Interviewer: The target is a GIY-YIG domain-containing protein from the Patescibacteria group: MFTVYILRDKNGKFYKGLTNDLPRRLQEHHRGKTKSTSRMENLEVIYTETFNTFDDARKRELYFKSGAGRRYLKKKLSIGPLA

The starting design is a 94-residue minibinder: SEALVRAILDDPAFQQIWEDTGDEREEILEEAKSPKQFSVAARKLAKTAALRLRREHGIKNIDAYEALYYRWLRELWREYAKDEGIIGEDDDDQ

This is the structural model for those sequences.
């Protein structure tokens, strides 16, 4: 099982990742052991999707790094309960 | 070949190396401002990842793994680069 996930820091900066073990990967992020998130504070998981195959997860990672994927995520995540 | 590509994508060693080198990929995506800068950095990373597959996972014939790693990293960068205006839709240059 493969998880595509999105973290947000206190400043609203996003990180988009792919892992086969989300709990382990989150611990690495929270310990500051990942270069890409070492400067991000108060990381919160705001989105996850799971996939049965690596290739499907990789394709979703690609989509989220595209302009269309960023627009999709902005719409989906910015609405919140009160919007 | 498609059969070889499928075998690599299903290989747990390739999947683990892809995850383990994600920070280096993100650095390249953020820093490469031209196809040339991207290609130089990405080929180095793909080689490093392939050598780790041999050293850490016992993969002996790593050339196809390296090529596929580079290809997927290039696809990630092209989506970012098109969105940022660094390349156009029809840019085939490497």
């Amino acid at each position: 099982m493969f998880t595509v996930y999105i973290l947000r820091d206190k400043n609203g900066k996003f990180y988009k990742g792919l892992t086969n073990d989300l709990p382990r990967r989150l611990q690495e992020h929270h310990r500051g052991k990942t270069k890409s998130t070492s400067r991000m504070e108060n990381l919160e998981v705001i989105y996850t999707e799971t996939f049965n195959t690596f290739d499907d997860a990789r394709k979703r990672e690609l989509y989220f790094k595209s302009g269309a994927g960023r627009r999709y995520l902005k719409k989906k995540l910015s609405i919140g309960p009160l919007a | 070949s498609e059969a070889l590509v499928r075998a690599i994508l299903d290989d747990p060693a390739f999947q683990q190396i892809w995850e383990d080198t994600g920070d280096e990929r993100e650095e390249i995506l953020e820093e490469a401002k031209s196809p040339k800068q991207f290609s130089v950095a990405a080929r180095k990373l793909a080689k490093t990842a392939a050598l780790r597959l041999r050293r850490e996972h016992g993969i002996k014939n790593i050339d196809a793994y390296e090529a596929l790693y580079y290809r997927w990293l290039r696809e990630l960068w092209r989506e970012y680069a098109k969105d940022e205006g660094i390349i156009g839709e029809d840019d085939d240059d490497q």

Where do they meet?

Designer: Binder helices 1 and 2 gather around the target's F54, and helix 2 continues past target T19, R25 and the loop from T34 to S36. Binder helix 4 lies along target R58, L62, S66 and R70. None of this is measured: the structures and all effects on binding are computed.

Interviewer: What happens with Q15W and W18A, both in helix 2?

Designer: Predicted affinity decreases. Originally, binder Q15 rests against target F2 and F54, while binder W18 touches F54 and hydrogen-bonds to target E61. The variant cannot be placed reliably. Losing the large indole ring is a plausible cause, but the added bulk at position 15 could also matter.

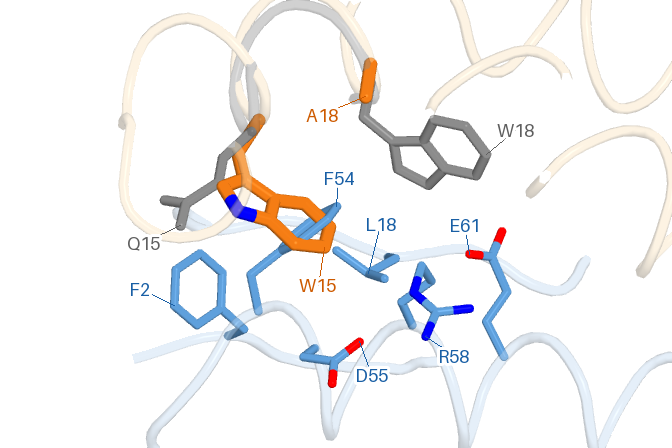
Q15W and W18A laid onto the earlier pose near target F2, F54 and E61, with old side chains gray, new ones orange and target residues blue. Throughout, dashed lines are the polar contacts of just the one model drawn; the text follows the consensus of the predictions, so the two can differ.

Interviewer: And E84D, in helix 4 of the starting design?

Designer: It is predicted to be harmless, with no gain, so E84 stays. The shorter acid loses the salt bridge to target R70, and binder R25 loses its bridge to target E61. New packing of binder W72 on target F54 and binder Y80 on target K65 may compensate.

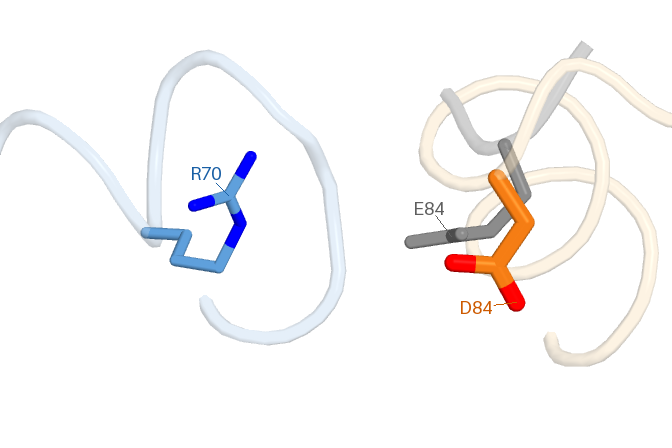
E84D beside target R70.

Interviewer: What about Q15R with R25K, in helix 2?

Designer: The pair is predicted to destabilize the complex and is dropped. It puts a charge where Q15 meets target F2 and F54, and replaces the arginine that pairs with target E61. Either could hurt, but the variant's position is too uncertain to read new contacts.

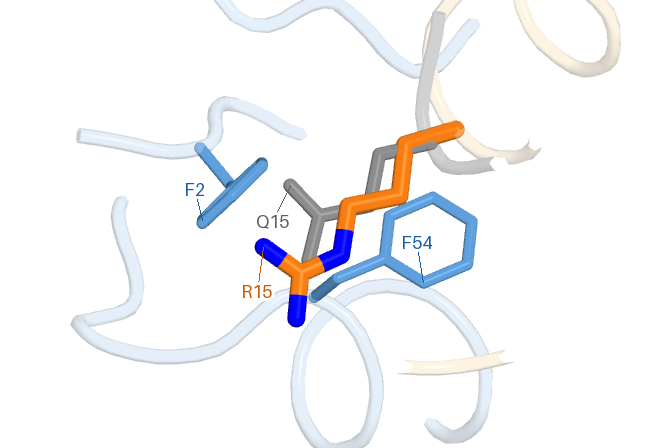
Q15R near target F2 and F54.

Interviewer: And W18M with E27Y, in the same helix?

Designer: These swaps are predicted to diminish binding, so the start remains the best design so far. No dependable arrangement emerges. Chemically, methionine cannot donate tryptophan's hydrogen bond to target E61, and tyrosine cannot replace glutamate's salt bridge to target K35, so both are suspects.

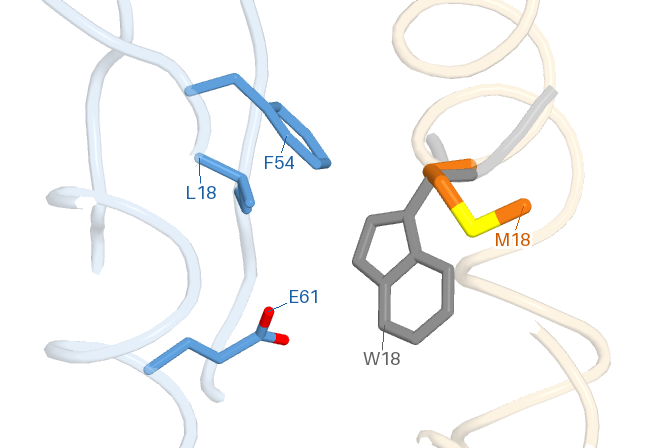
W18M among target L18, F54 and E61.

Interviewer: What does Y80N do in helix 4?

Designer: It is predicted to boost binding and is carried forward. Tyrosine only grazes target K65 and R70. Asparagine hydrogen-bonds to the backbone of K65 and sits against target S66, while binder D83 gains a salt bridge to target R71. A compact polar group seems to fit here better than a large ring.

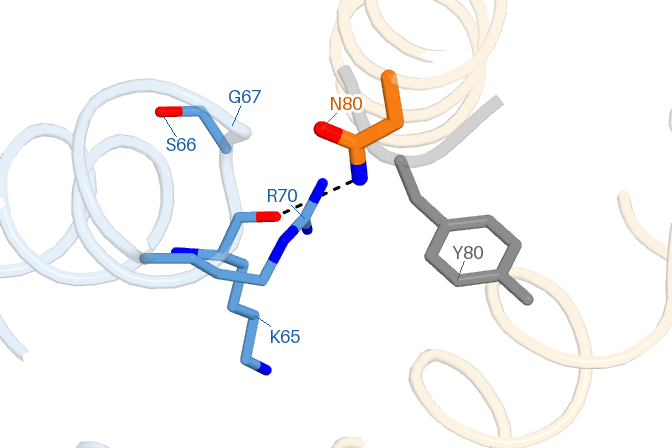
Y80N alongside target K65, S66, G67 and R70.

Interviewer: Suppose W72L is added, also in helix 4?

Designer: Predicted affinity is about the same, and W72 stays. Leucine leans on target R58 just as tryptophan does, and binder E75 gains a salt bridge to that arginine. The ring appears unnecessary for this contact.

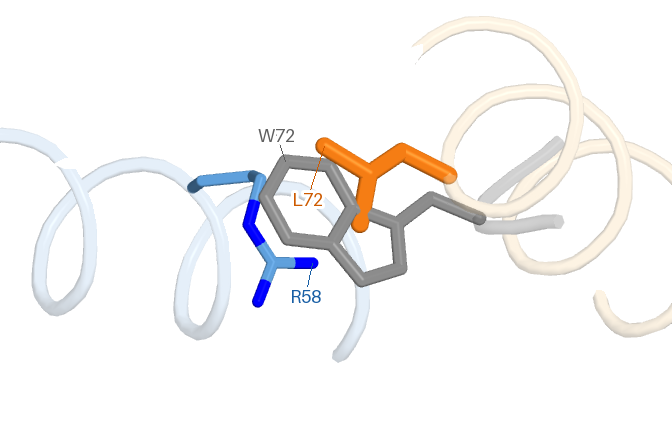
W72L beside target R58.

Interviewer: How about L9H in helix 1 with D83E in helix 4?

Designer: Together they are predicted to be harmful, and neither is kept. Binder L9 nestles against target F54 and D55, whereas histidine only hydrogen-bonds to D55. Binder E83 retains the bridge to target R71 and touches target G67. Elsewhere, binder R6, D23 and N80 lose polar links to target D55, Y15 and the K65 backbone, respectively. The losses are too scattered to blame one swap.

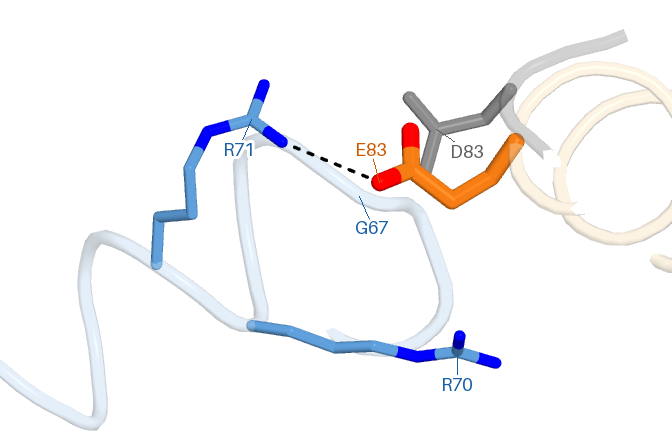
D83E near target G67, R70 and R71.

Interviewer: And Q15H in helix 2 with D83A?

Designer: Predicted affinity increases, and both join Y80N. Histidine contacts target F2 and F54, as glutamine does. Alanine gives up the bridge to target R71 and settles against target R70. Binder W72, E75 and L76 gain contacts with target F54, R58 and E61, respectively, though binder R6, L9 and W18 each lose one. Helix 4 may seat better, but this design cannot separate the two swaps.

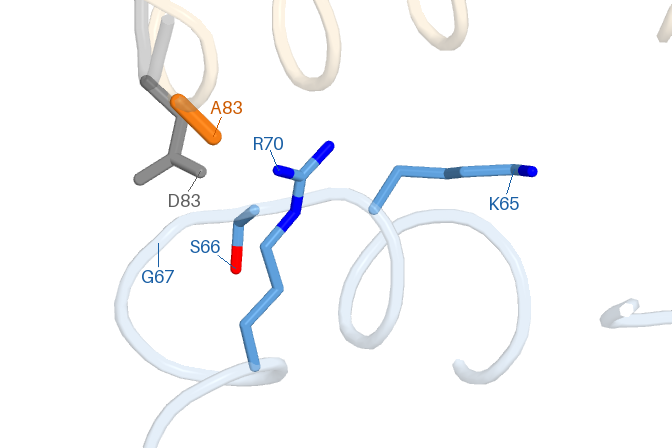
D83A near target S66, G67 and R70, with the old binder laid onto the new pose.

Interviewer: What does W72L do in this background?

Designer: Here it is predicted to stabilize the complex, so it is kept. Leucine stays against target R58 but gives up tryptophan's contact with target F54, which binder L9 now reaches again. In the earlier background L9 already has that contact, which may explain why the same swap brings no gain there.

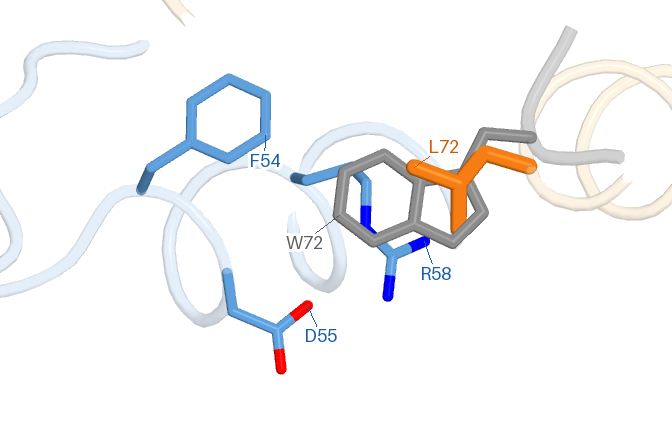
W72L with target F54, D55 and R58.

Interviewer: From there, what about R6K in helix 1 with L72E?

Designer: That design is predicted to diminish binding and is set aside. Binder R6 forms a salt bridge with target D55 in the best design so far, but lysine finds no lasting partner. Binder E72 keeps the packing on target R58 and adds a salt bridge and a backbone hydrogen bond. The lost bridge, or the cost of stripping water from glutamate, may outweigh those additions.

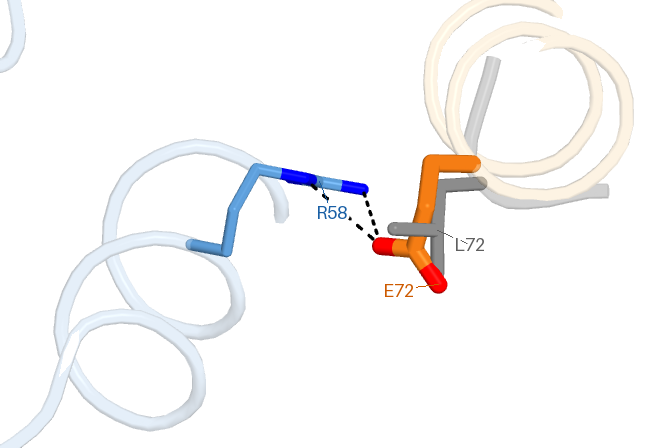
L72E beside target R58.

Interviewer: How do E19L and G22A fare in helix 2?

Designer: They are predicted to be helpful, and both are carried forward. Binder E19 hydrogen-bonds to target T19 and bridges to target R24 and R25, but lies near the like charge of target E28. Leucine instead fits against target L18, T19 and N20. Binder A22 just brushes target Y15 and R25, where glycine has no steady contact, and binder E27 regains its bridge to target K35. Nonpolar packing, relief of repulsion and alanine's preference for helices could all contribute.

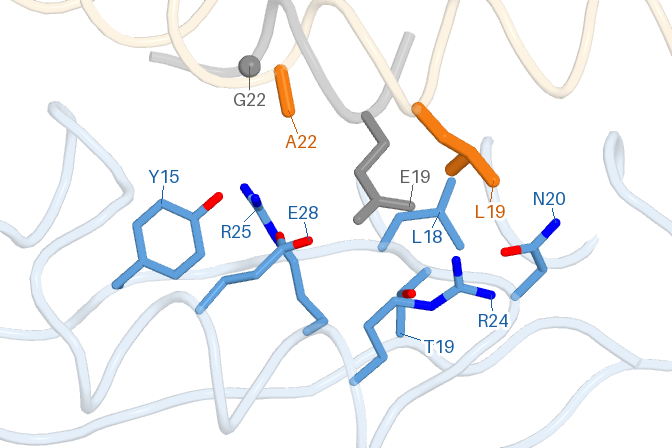
E19L and G22A among target Y15, L18, T19, N20, R24, R25 and E28.

Interviewer: What about E79T in helix 4?

Designer: Predicted affinity holds level, so E79 remains. Both side chains lie against target L62, K65 and S66, while a few contacts come and go elsewhere. This position seems to supply packing without needing a charge.

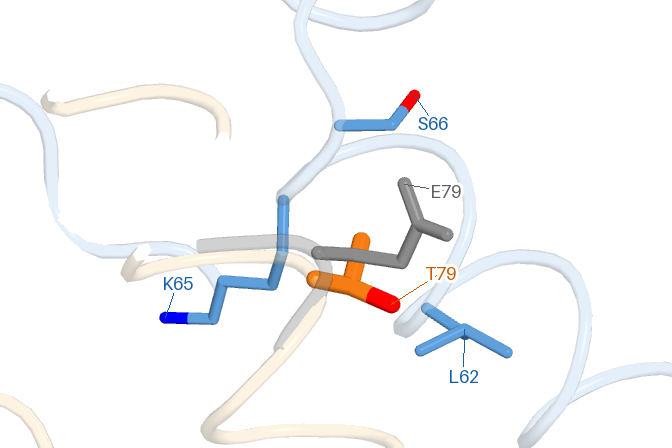
E79T alongside target L62, K65 and S66.

Interviewer: And H15F with Q16N, in helix 2?

Designer: The pair is predicted to be neutral and is not adopted. Phenylalanine meets target F2 and F54 as histidine does, and asparagine preserves glutamine's hydrogen bond to target N20. Binder W18 loses its hydrogen bond to target E61, which suggests that bond is dispensable here.

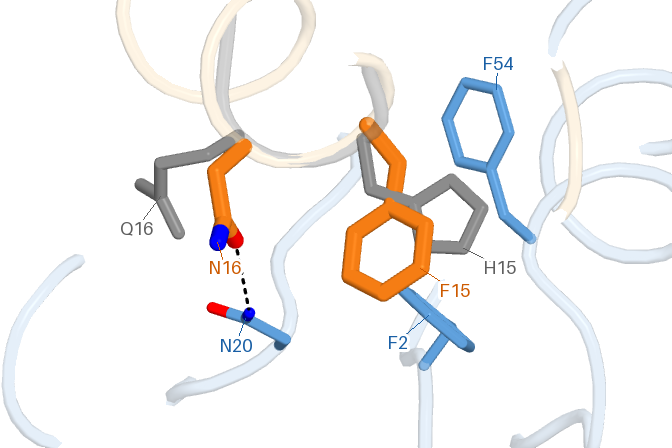
H15F and Q16N near target F2, N20 and F54.

Interviewer: What if H15Q alone restores the starting residue?

Designer: Predicted binding is essentially unchanged, and H15 stays. Glutamine still touches target F54, though no longer target F2. This hints that D83A matters more in the earlier pairing with Q15H, although the background now differs.

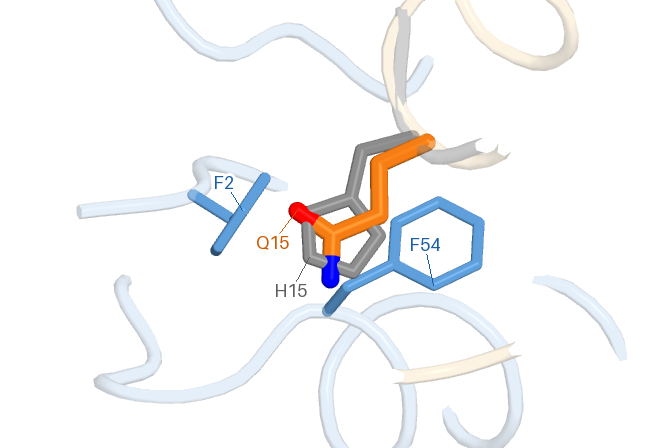
H15Q beside target F2 and F54.

Interviewer: How does E84D fare in helix 4 of the best design so far?

Designer: Again it is predicted to be harmless, and again it is left out. This time aspartate keeps the salt bridge to target R70 and loses only the packing against it. Binder N80 adds contacts with target K65 and R70.

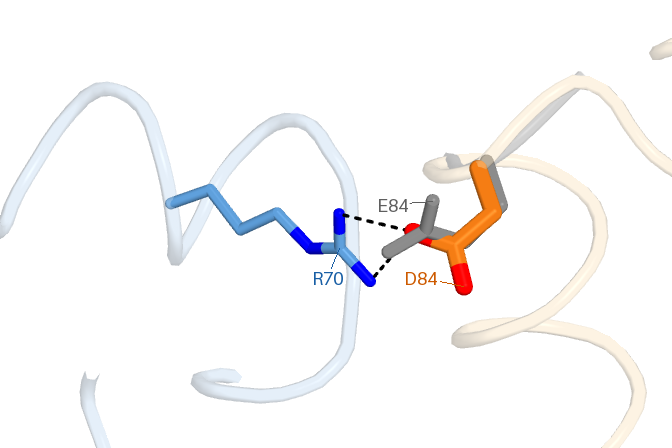
E84D with target R70.

Interviewer: And E84Y?

Designer: Predicted affinity hardly moves, so E84 is retained. Tyrosine rests on target R70 without a salt bridge, and nearby contacts rearrange, with binder N80 losing a hydrogen bond to that arginine. Like the aspartate designs, this suggests that position 84 is tolerant.

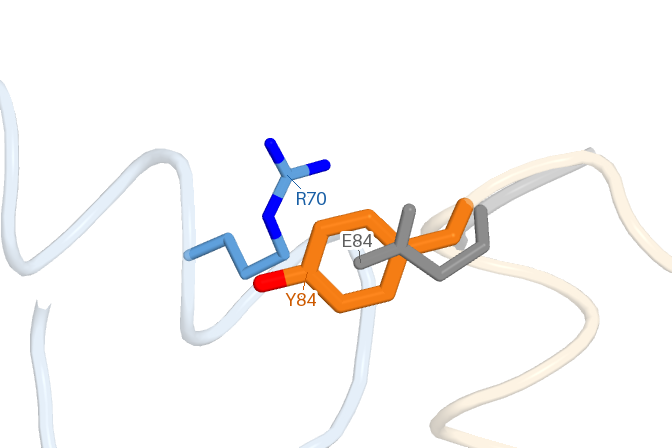
E84Y next to target R70.

Interviewer: Which design is best overall?

Designer: The one carrying Q15H, E19L, G22A, W72L, Y80N and D83A, whose predicted binding is far better than the start's and whose interface is modelled with confidence: SEALVRAILDDPAFHQIWLDTADEREEILEEAKSPKQFSVAARKLAKTAALRLRREHGIKNIDAYEALYYRLLRELWRENAKAEGIIGEDDDDQ

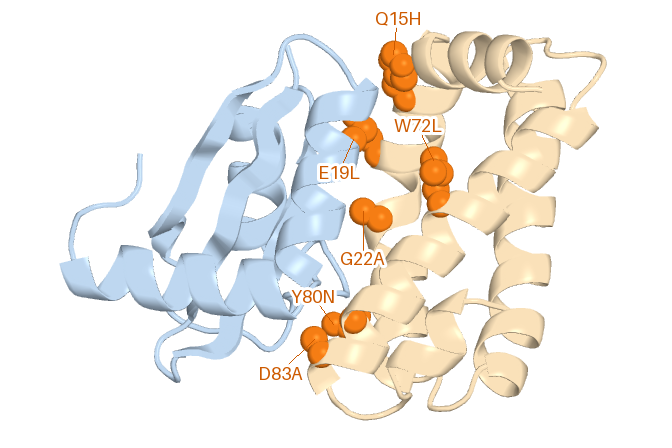
The whole final complex, with the target pale blue, the binder pale orange and side chains that differ from the start as orange spheres.

Interviewer: So what does this target want from a binder?

Designer: The predictions favor a largely nonpolar cluster around target F54, built from binder L9, F14 and W18, with histidine, glutamine or phenylalanine at position 15. Along helix 2, they favor L19 paired with A22, the leucine lying against target L18 to N20. Charged partners surround this packing: binder R6, D23, R25, E26, E27 and E75 meet target D55, R25, E61, K65, K35 and R58, respectively, though no swap tests any of them alone.

On helix 4, they favor smaller side chains at three places: leucine at 72 against target R58, a hydrogen-bonding asparagine at 80, and probably alanine at 83 against target R70. Binder positions 79 and 84 can do without their charge.

The cautions come from paired swaps, so each is tentative. In the binder, the predictions favor avoiding tryptophan or arginine at 15, a polar residue at 9 and glutamate at 72 or 83, while leaving W18 and the salt-bridging R6, R25 and E27 in place.